Designing a minibinder for Protein ApaG

The target is Protein ApaG: MINAPRVCVQIQSFYVESQSEPDEERFVFAYTVTVRNLGRHEVQLLGRYWLITNGNGRQTEVQGEGVVGEQPIIEPGGEFQYTSGAVMETPLGTMEGHYHMVDHQSKAFQVPIPVFRLAIPSLIH

The starting binder is: EEEFKQLSPEEFEEEYKKLSPEDKESFDKIFEELKEQAKENGGSFSSRTLWSIARFILLFIIKKRQ

The two are predicted to dock like this:
């Protein structure tokens, strides 16, 4: 337990109204991810998996190496933060998934990305 | 999902200077829009968060023209 990786993921999402065209079924969102290393040793983010579900229930899977062109090494007590975007055909959808990481001994592990909503402001109370 | 390379401060400045006046106006509008949402969601936003948002917006505008 003491040497187990402890990594948490925090998400904040935004609707980009000025770049959206609802009449064309184009809804632009941004999301900021903060990946925090709460453990005692460095970890490295190697890849990502996303499951994206739109308001019609259609799902898209995204898998790739790194994030934002990087495979960051996150020091103990440190964090890595990035912002990316998603263009949806519906005003409501969700994203979820996991990161693929390695610890300081090159042992692979996954960090869940808790599901979060992408929604236009009128759908948020 | 879109993947945008995270720019260094120097790279950001170079790319920002290349924007047309219209694109700079778009950048400012989007940045203020997102900055207000970050505040309204009860989240603290830091200079680090603002920088990640700014980099995303710049690359979003650049990629949109392609």
């Amino acid at each position: 337990m003491i040497n187990a990786p402890r990594v948490c993921v925090q998400i904040q999402s935004f609707y980009v109204e000025s770049q959206s065209e609802p009449d064309e079924e184009r809804f632009v969102f941004a999301y900021t991810v903060t990946v925090r290393n709460l453990g005692r040793h460095e970890v490295q983010l190697l890849g990502r998996y996303w499951l994206i579900t739109n308001g019609n229930g259609r799902q898209t899977e995204v898998q790739g190496e790194g994030v934002v062109g990087e495979q960051p090494i996150i020091e103990p007590g440190g964090e890595f933060q990035y912002t990316s975007g998603a263009v949806m055909e519906t005003p409501l959808g969700t994203m979820e998934g996991h990161y693929h990481m390695v610890d300081h001994q090159s042992k692979a592990f996954q960090v869940p990305i808790p599901v979060f909503r992408l929604a236009i402001p009128s759908l948020i109370h | 999902e879109e993947e945008f390379k995270q720019l260094s401060p120097e790279e950001f400045e170079e790319e920002y200077k290349k924007l047309s006046p219209e694109d700079k106006e778009s950048f400012d509008k989007i940045f203020e829009e997102l900055k207000e949402q970050a505040k309204e969601n009860g989240g603290s936003f830091s200079s680090r968060t603002l920088w990640s948002i700014a980099r995303f917006i710049l690359l979003f505008i650049i990629k949109k023209r392609q």

All structures and binding effects here are computed predictions that experiments would have to confirm.

What happens when the starting binder takes the changes F4W and L34R?

Result: Predicted binding is much weaker, so the starting design remains the current lead, on which the next mutant is built. Loop position 4 only grazes the target either way. In helix 2, R34 still meets target F14, but binder E33 and A38 lose packing contacts. A charge may suit this nonpolar patch poorly, though F4W could share the blame.

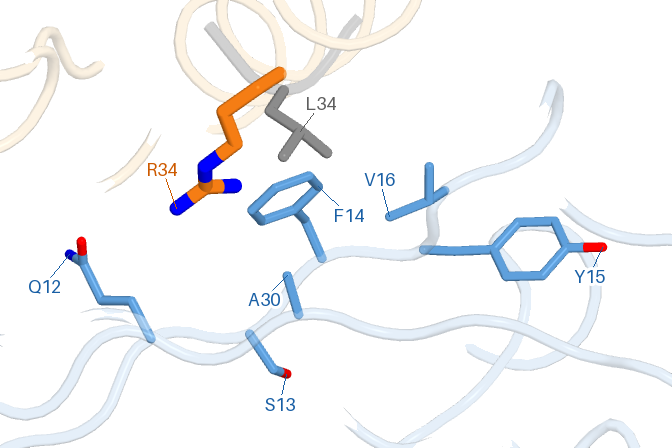
L34R near target F14 and V16, with the old side chain gray, the new one orange and target residues blue. Dashes in these pictures mark polar contacts in a single prediction; the text counts only contacts that most of the models share.

How does the binder fare with E3A and K64Y?

Result: This mutant comes out behind in the prediction. Alanine gives up E3's salt bridge to target R48, its packing on V67 and V68, and its hydrogen bond to the V68 backbone. In helix 3, Y64 loses the hydrogen bond to target Q19. Either loss could matter.

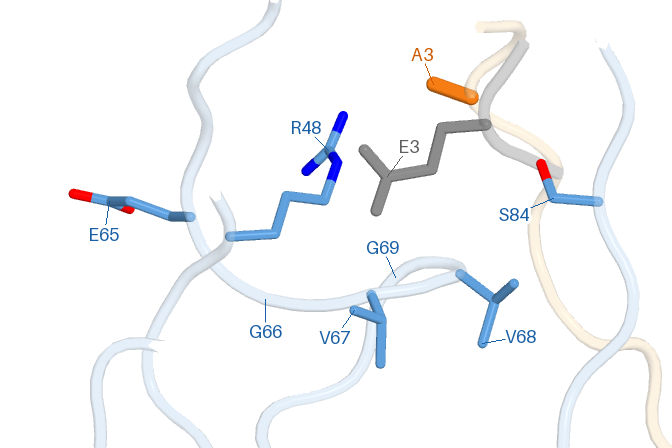
E3A beside target R48, V67 and V68.

What do E1F and K5R do in the binder's opening loop?

Result: They are predicted to weaken binding. F1 finds a nonpolar patch around target I52 and M95, and R5 rests on target V68. However, E1's salt bridge to target R48 and hydrogen bond to Y31 disappear, as do binder E2's backbone bonds. The new packing apparently cannot replace these polar links.

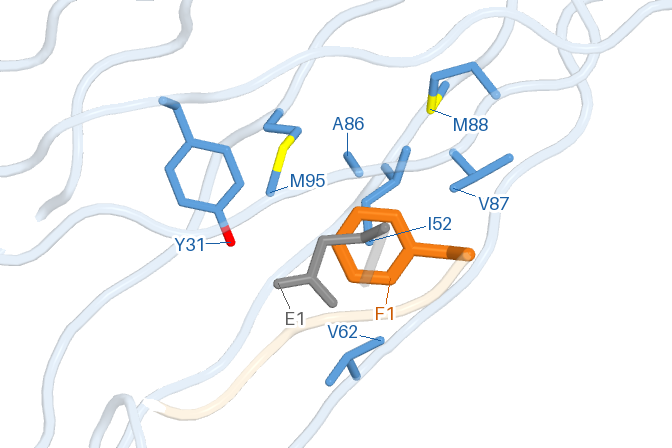
E1F near target Y31, I52 and M95, with the old binder laid onto the new pose.

What follows from T49Q and S52L in the binder's helix 3?

Result: The mutant is far inferior by the score. T49's hydrogen bonds to target Q81 vanish, and position 52 trades its hydrogen bond to target T83 and packing on Y82 for contact with Q81. Short hydroxyl side chains probably fit this strand more closely.

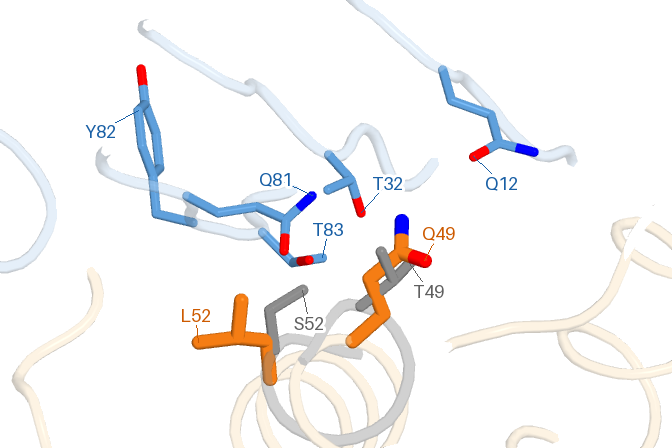
T49Q and S52L facing target Q81, Y82 and T83.

How do the binder changes E2Q and S52A compare with the current lead?

Result: Predicted binding is weaker. Q2 keeps its backbone bonds and adds packing on target V87. A52 still touches target Y82 but has no hydroxyl to bond with T83. That is a plausible cost, although binder E1 also loses its bond to target Y31.

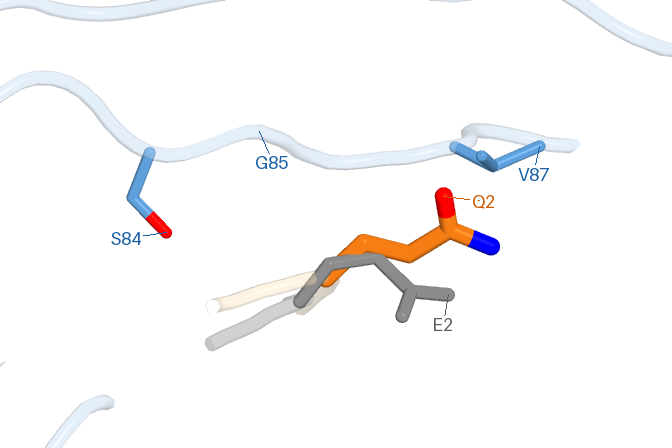
E2Q alongside target S84, G85 and V87.

What if the binder carries F4L and I30W?

Result: It falls far behind in the prediction. L4 makes little contact, and W30 in helix 2 meets target V16 and Q19 as isoleucine does. The bulky ring may shift the binder, since E1 loses its salt bridge to target R48, but the local contacts offer no clear explanation.

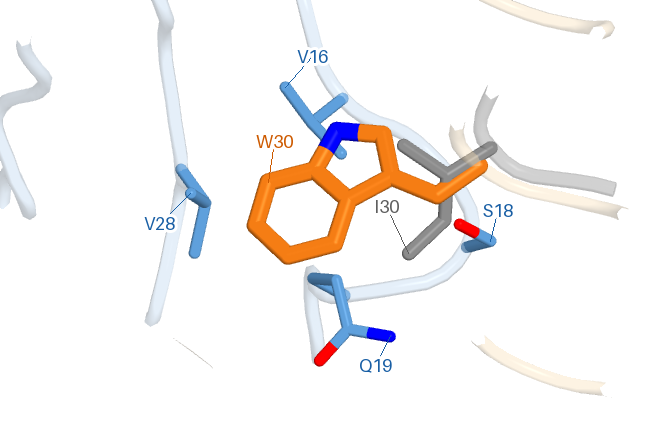
I30W near target V16 and Q19.

What does E2L do alone in the binder's opening loop?

Result: It is predicted to strengthen binding, and this mutant becomes the current lead. L2 preserves the backbone hydrogen bonds to target S84 and G85 while adding packing on G85 and V87. Covering nonpolar surface without sacrificing those bonds likely explains the gain.

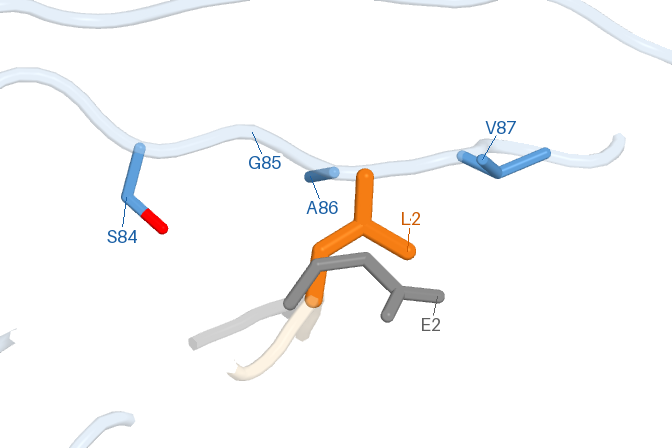
E2L beside target S84, G85 and V87.

How does Q37I in the binder's helix 2 turn out?

Result: Predicted binding is far weaker. Glutamine lies against target F14 and hydrogen bonds to the Y15 backbone, whereas isoleucine hardly reaches either. Binder I30 and A38 also lose contacts. The site seems to need glutamine's reach and its polar tip.

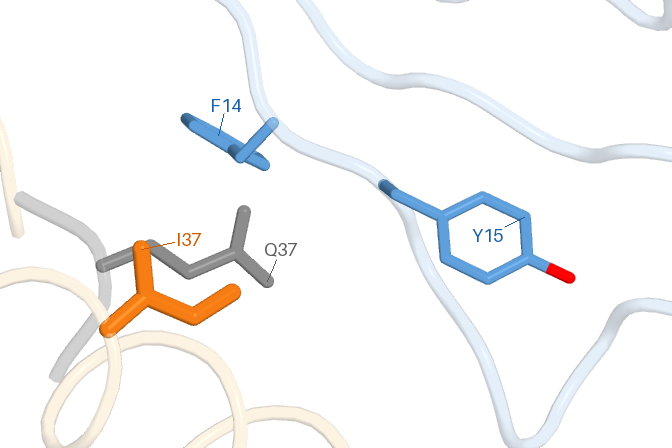
Q37I next to target F14 and Y15.

What is the effect of Q6F in the binder's opening loop?

Result: The mutant is inferior by the score. The backbone bond to target V68 survives, but the side chain moves from V68 to E70. An acidic neighbor is probably a poorer partner for a nonpolar ring.

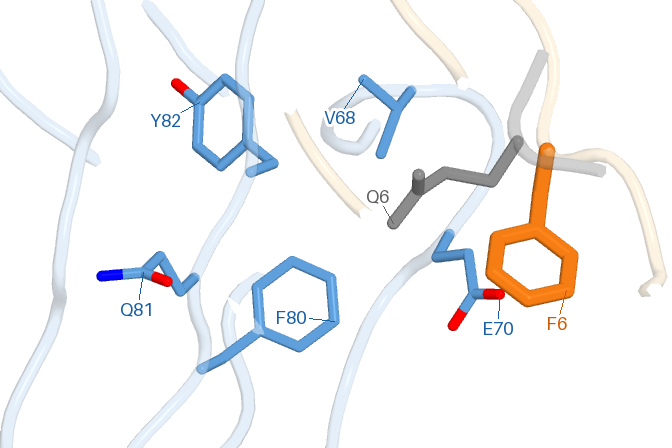
Q6F near target V68 and E70.

What happens when the binder reversion L2E accompanies S52I?

Result: The pair is predicted to weaken binding greatly. Position 2 surrenders its packing on target G85 and V87. I52 touches target Q81, Y82 and T83 but loses the T83 hydrogen bond, and binder T49 loses its backbone bond to target Q81. Both changes probably contribute.

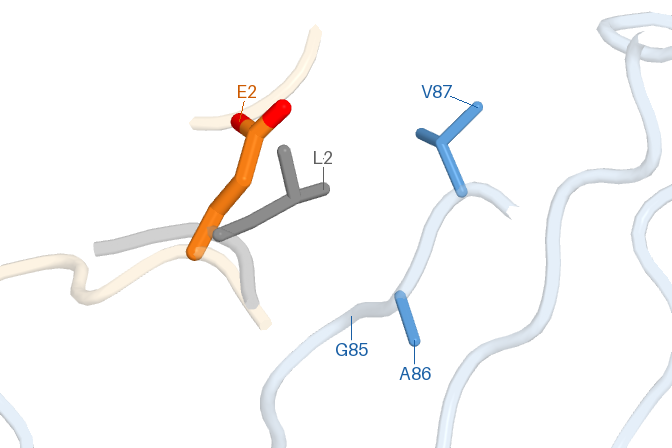
L2E beside target G85, A86 and V87.

Where do E3H and I30V leave the binder?

Result: The prediction is about level, and the current lead stays. E3 only brushes target R48 in the lead's model, while H3 hydrogen bonds to it. The smaller V30 retains packing on target V16 and Q19, so little appears to be lost.

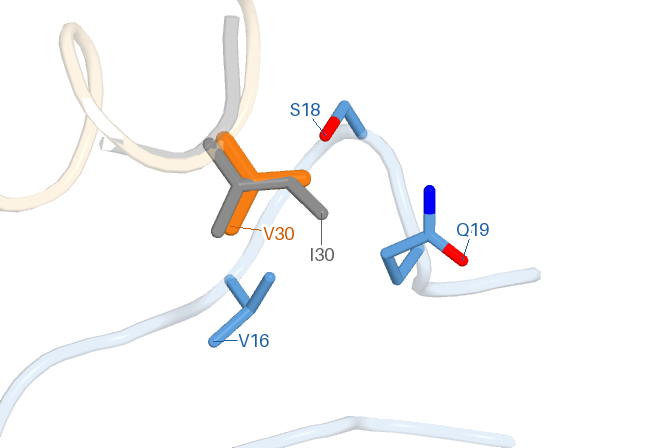
I30V near target V16, S18 and Q19.

How does the binder respond to K5I with Q37V?

Result: This mutant comes out far behind in the prediction. I5 gains contact with target G69, but V37 loses the bond to the target Y15 backbone and scarcely meets F14. The resemblance to Q37I suggests that position 37 is responsible.

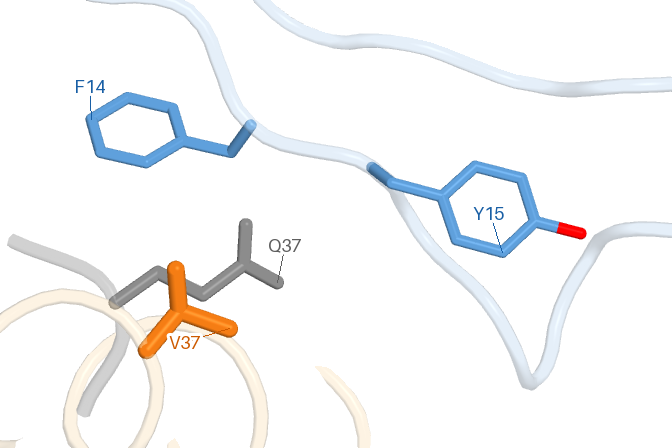
Q37V facing target F14 and Y15.

What does the binder change S52L do by itself?

Result: Predicted binding is much weaker. Leucine leaves target Y82 and T83 for Q81, and binder T49 loses both hydrogen bonds to that residue. This change alone is enough for a large loss, probably because it removes a hydroxyl and crowds its neighbor.

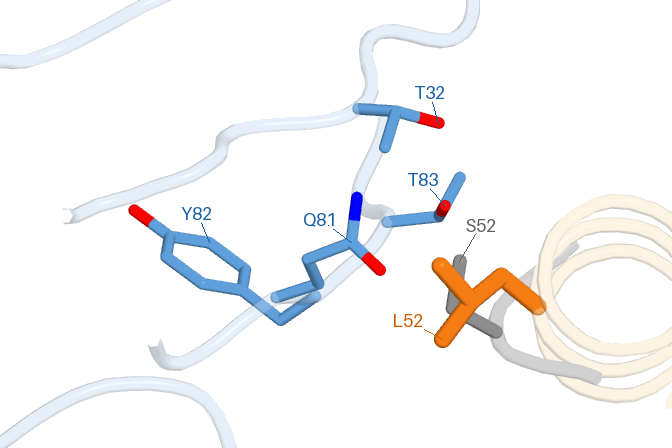
S52L beside target Q81, Y82 and T83.

What comes of pairing L34I and K64Q in the binder?

Result: The mutant is superior by the score, and both changes join E2L in the current lead. I34 keeps the packing on target F14, which binder F45 now touches in place of A38. Position 64 trades a hydrogen bond to target Q19 for one to R26, and no longer holds a positive charge near that arginine. Relief of repulsion may help, but neither change is tested alone.

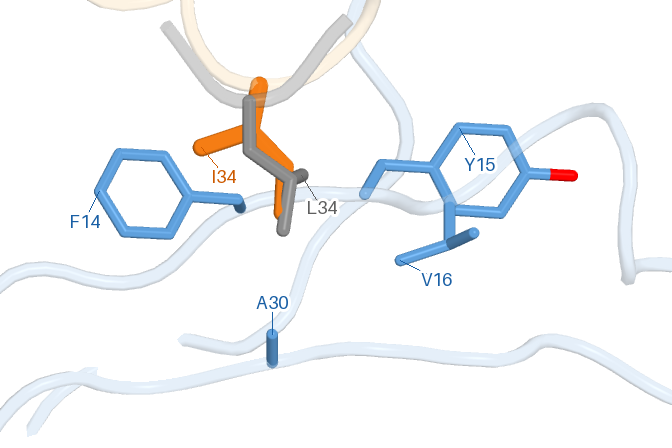
L34I near target F14, V16 and A30.

How do E1W and Q37L affect the binder?

Result: They are predicted to weaken binding sharply. W1 lies against target I52, V62 and M95 but forfeits the bonds to Y31 and R48. L37 keeps contact with target F14 yet cannot bond to the Y15 backbone. At both sites, nonpolar contact seems a poor substitute for polar pairing.

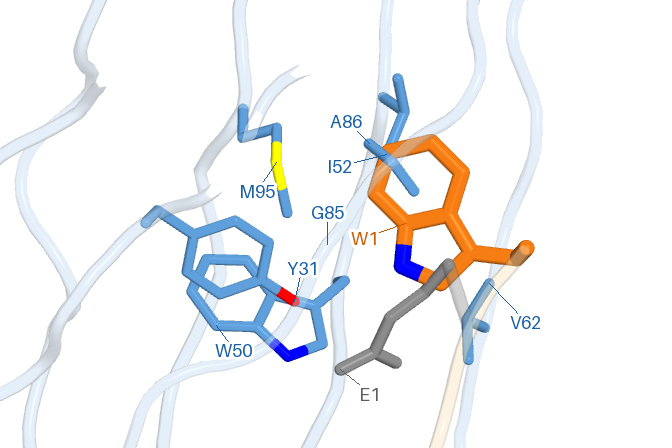
E1W among target Y31, I52, V62 and M95.

What if the binder combines I30V with Q37R?

Result: Predicted binding is weaker. V30 again holds target V16 and Q19. R37 forms a salt bridge with target E17 and touches P121, leaving F14 and Y15. Since I30V appears earlier in a neutral pair, losing glutamine's contacts is the likelier cause.

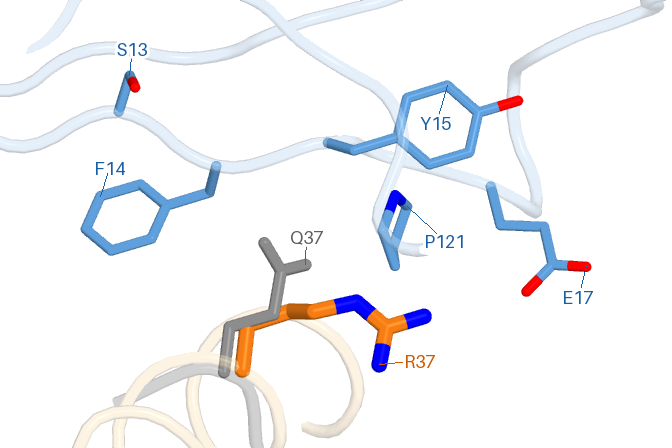
Q37R with target F14, Y15, E17 and P121.

How does a binder with E1Q and I30L compare?

Result: It is inferior by the score. Uncharged Q1 bonds to the target V87 backbone instead of Y31 and R48, while L30 keeps target Q19 but loses V16. The missing charge, the altered shape or both may account for this.

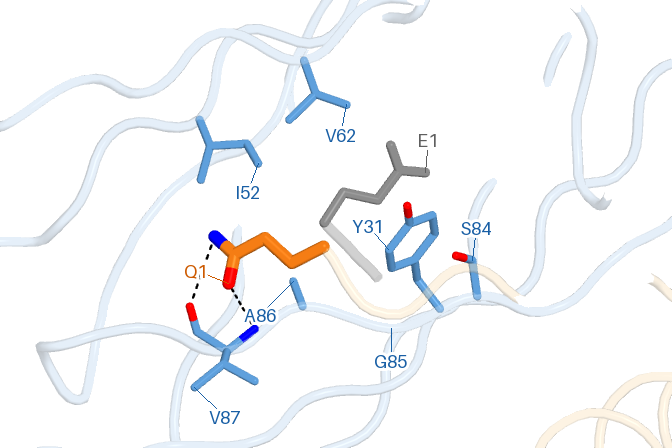
E1Q near target Y31, V62 and V87.

What do the binder changes I34M and F45H bring?

Result: Predicted binding is essentially unchanged, so neither is kept. M34 reaches target A30 as well as F14, while loop residue H45 loses its hold on target F14. Binder E3 gains contacts as E1, F4 and Q64 lose hydrogen bonds, so the effects may cancel.

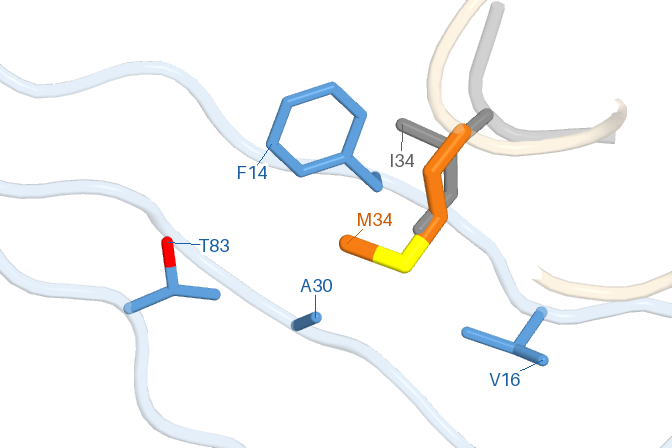
I34M beside target F14 and A30.

What happens with F31L and F45L in the binder?

Result: The mutant comes out ahead in the prediction and becomes the current lead. Position 31 in helix 2 has no lasting target contact either way, and L45 only skims target Q12 and F14, where F45 rests on F14. Binder E3 gains contacts with target R48, V67 and V68, while binder E1 and F4 each lose a hydrogen bond. These shifts do not clearly explain the gain.

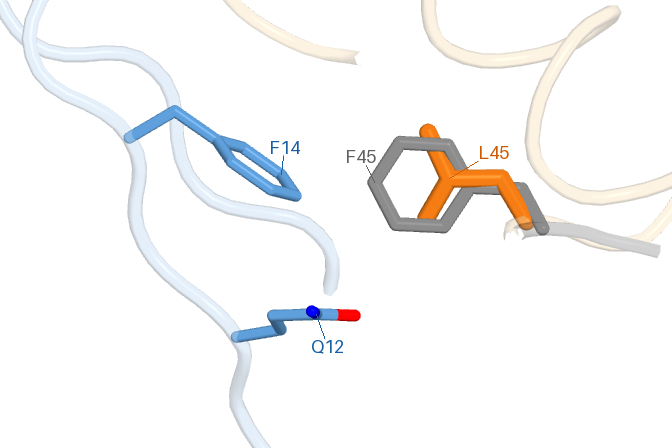
F45L near target Q12 and F14.

The best design overall carries E2L, F31L, L34I, F45L and K64Q. Its predicted binding is far stronger than the starting binder's, and its interface is modelled with confidence.

Its sequence is: ELEFKQLSPEEFEEEYKKLSPEDKESFDKILEEIKEQAKENGGSLSSRTLWSIARFILLFIIKQRQ

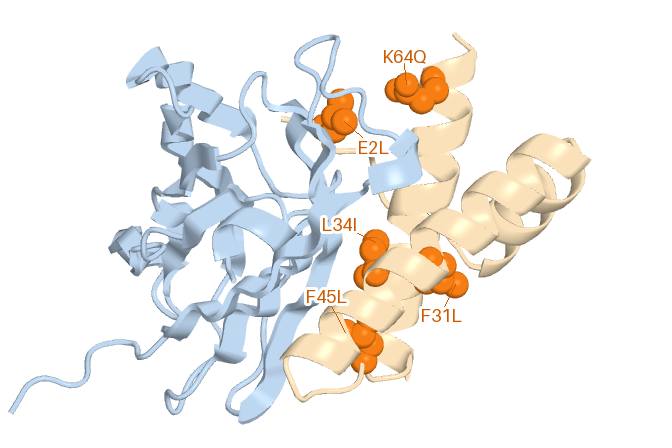
The final complex, with the target pale blue, the binder pale orange and side chains that differ from the start as orange spheres.

The predictions favor a binder that combines precise polar links with nonpolar packing. In the opening loop, they favor glutamate at position 1 for target R48, and leucine at 2 to cover target V87 while its backbone bonds to S84 and G85. Binder E3 also pairs with target R48, though histidine appears tolerated, and binder Q6 holds target V68.

In helix 2, the preference is for isoleucine or valine at 30 against target V16 and Q19, a nonpolar residue at 34 against target F14, and glutamine at 37 to reach the target Y15 backbone. In helix 3, small hydroxyl residues at 49 and 52 suit target Q81 and T83, with the clearest evidence for serine at 52. A neutral polar residue at 64 may help near target R26. Binder K29, E33, R48, I53, F56 and F60 also carry the interface, but their alternatives are untested.

The predictions argue against aromatic residues at binder positions 1 and 6, nonpolar replacements at 37 and bulk at 52. Added nonpolar contact fares best where the existing hydrogen bonds and salt bridges survive.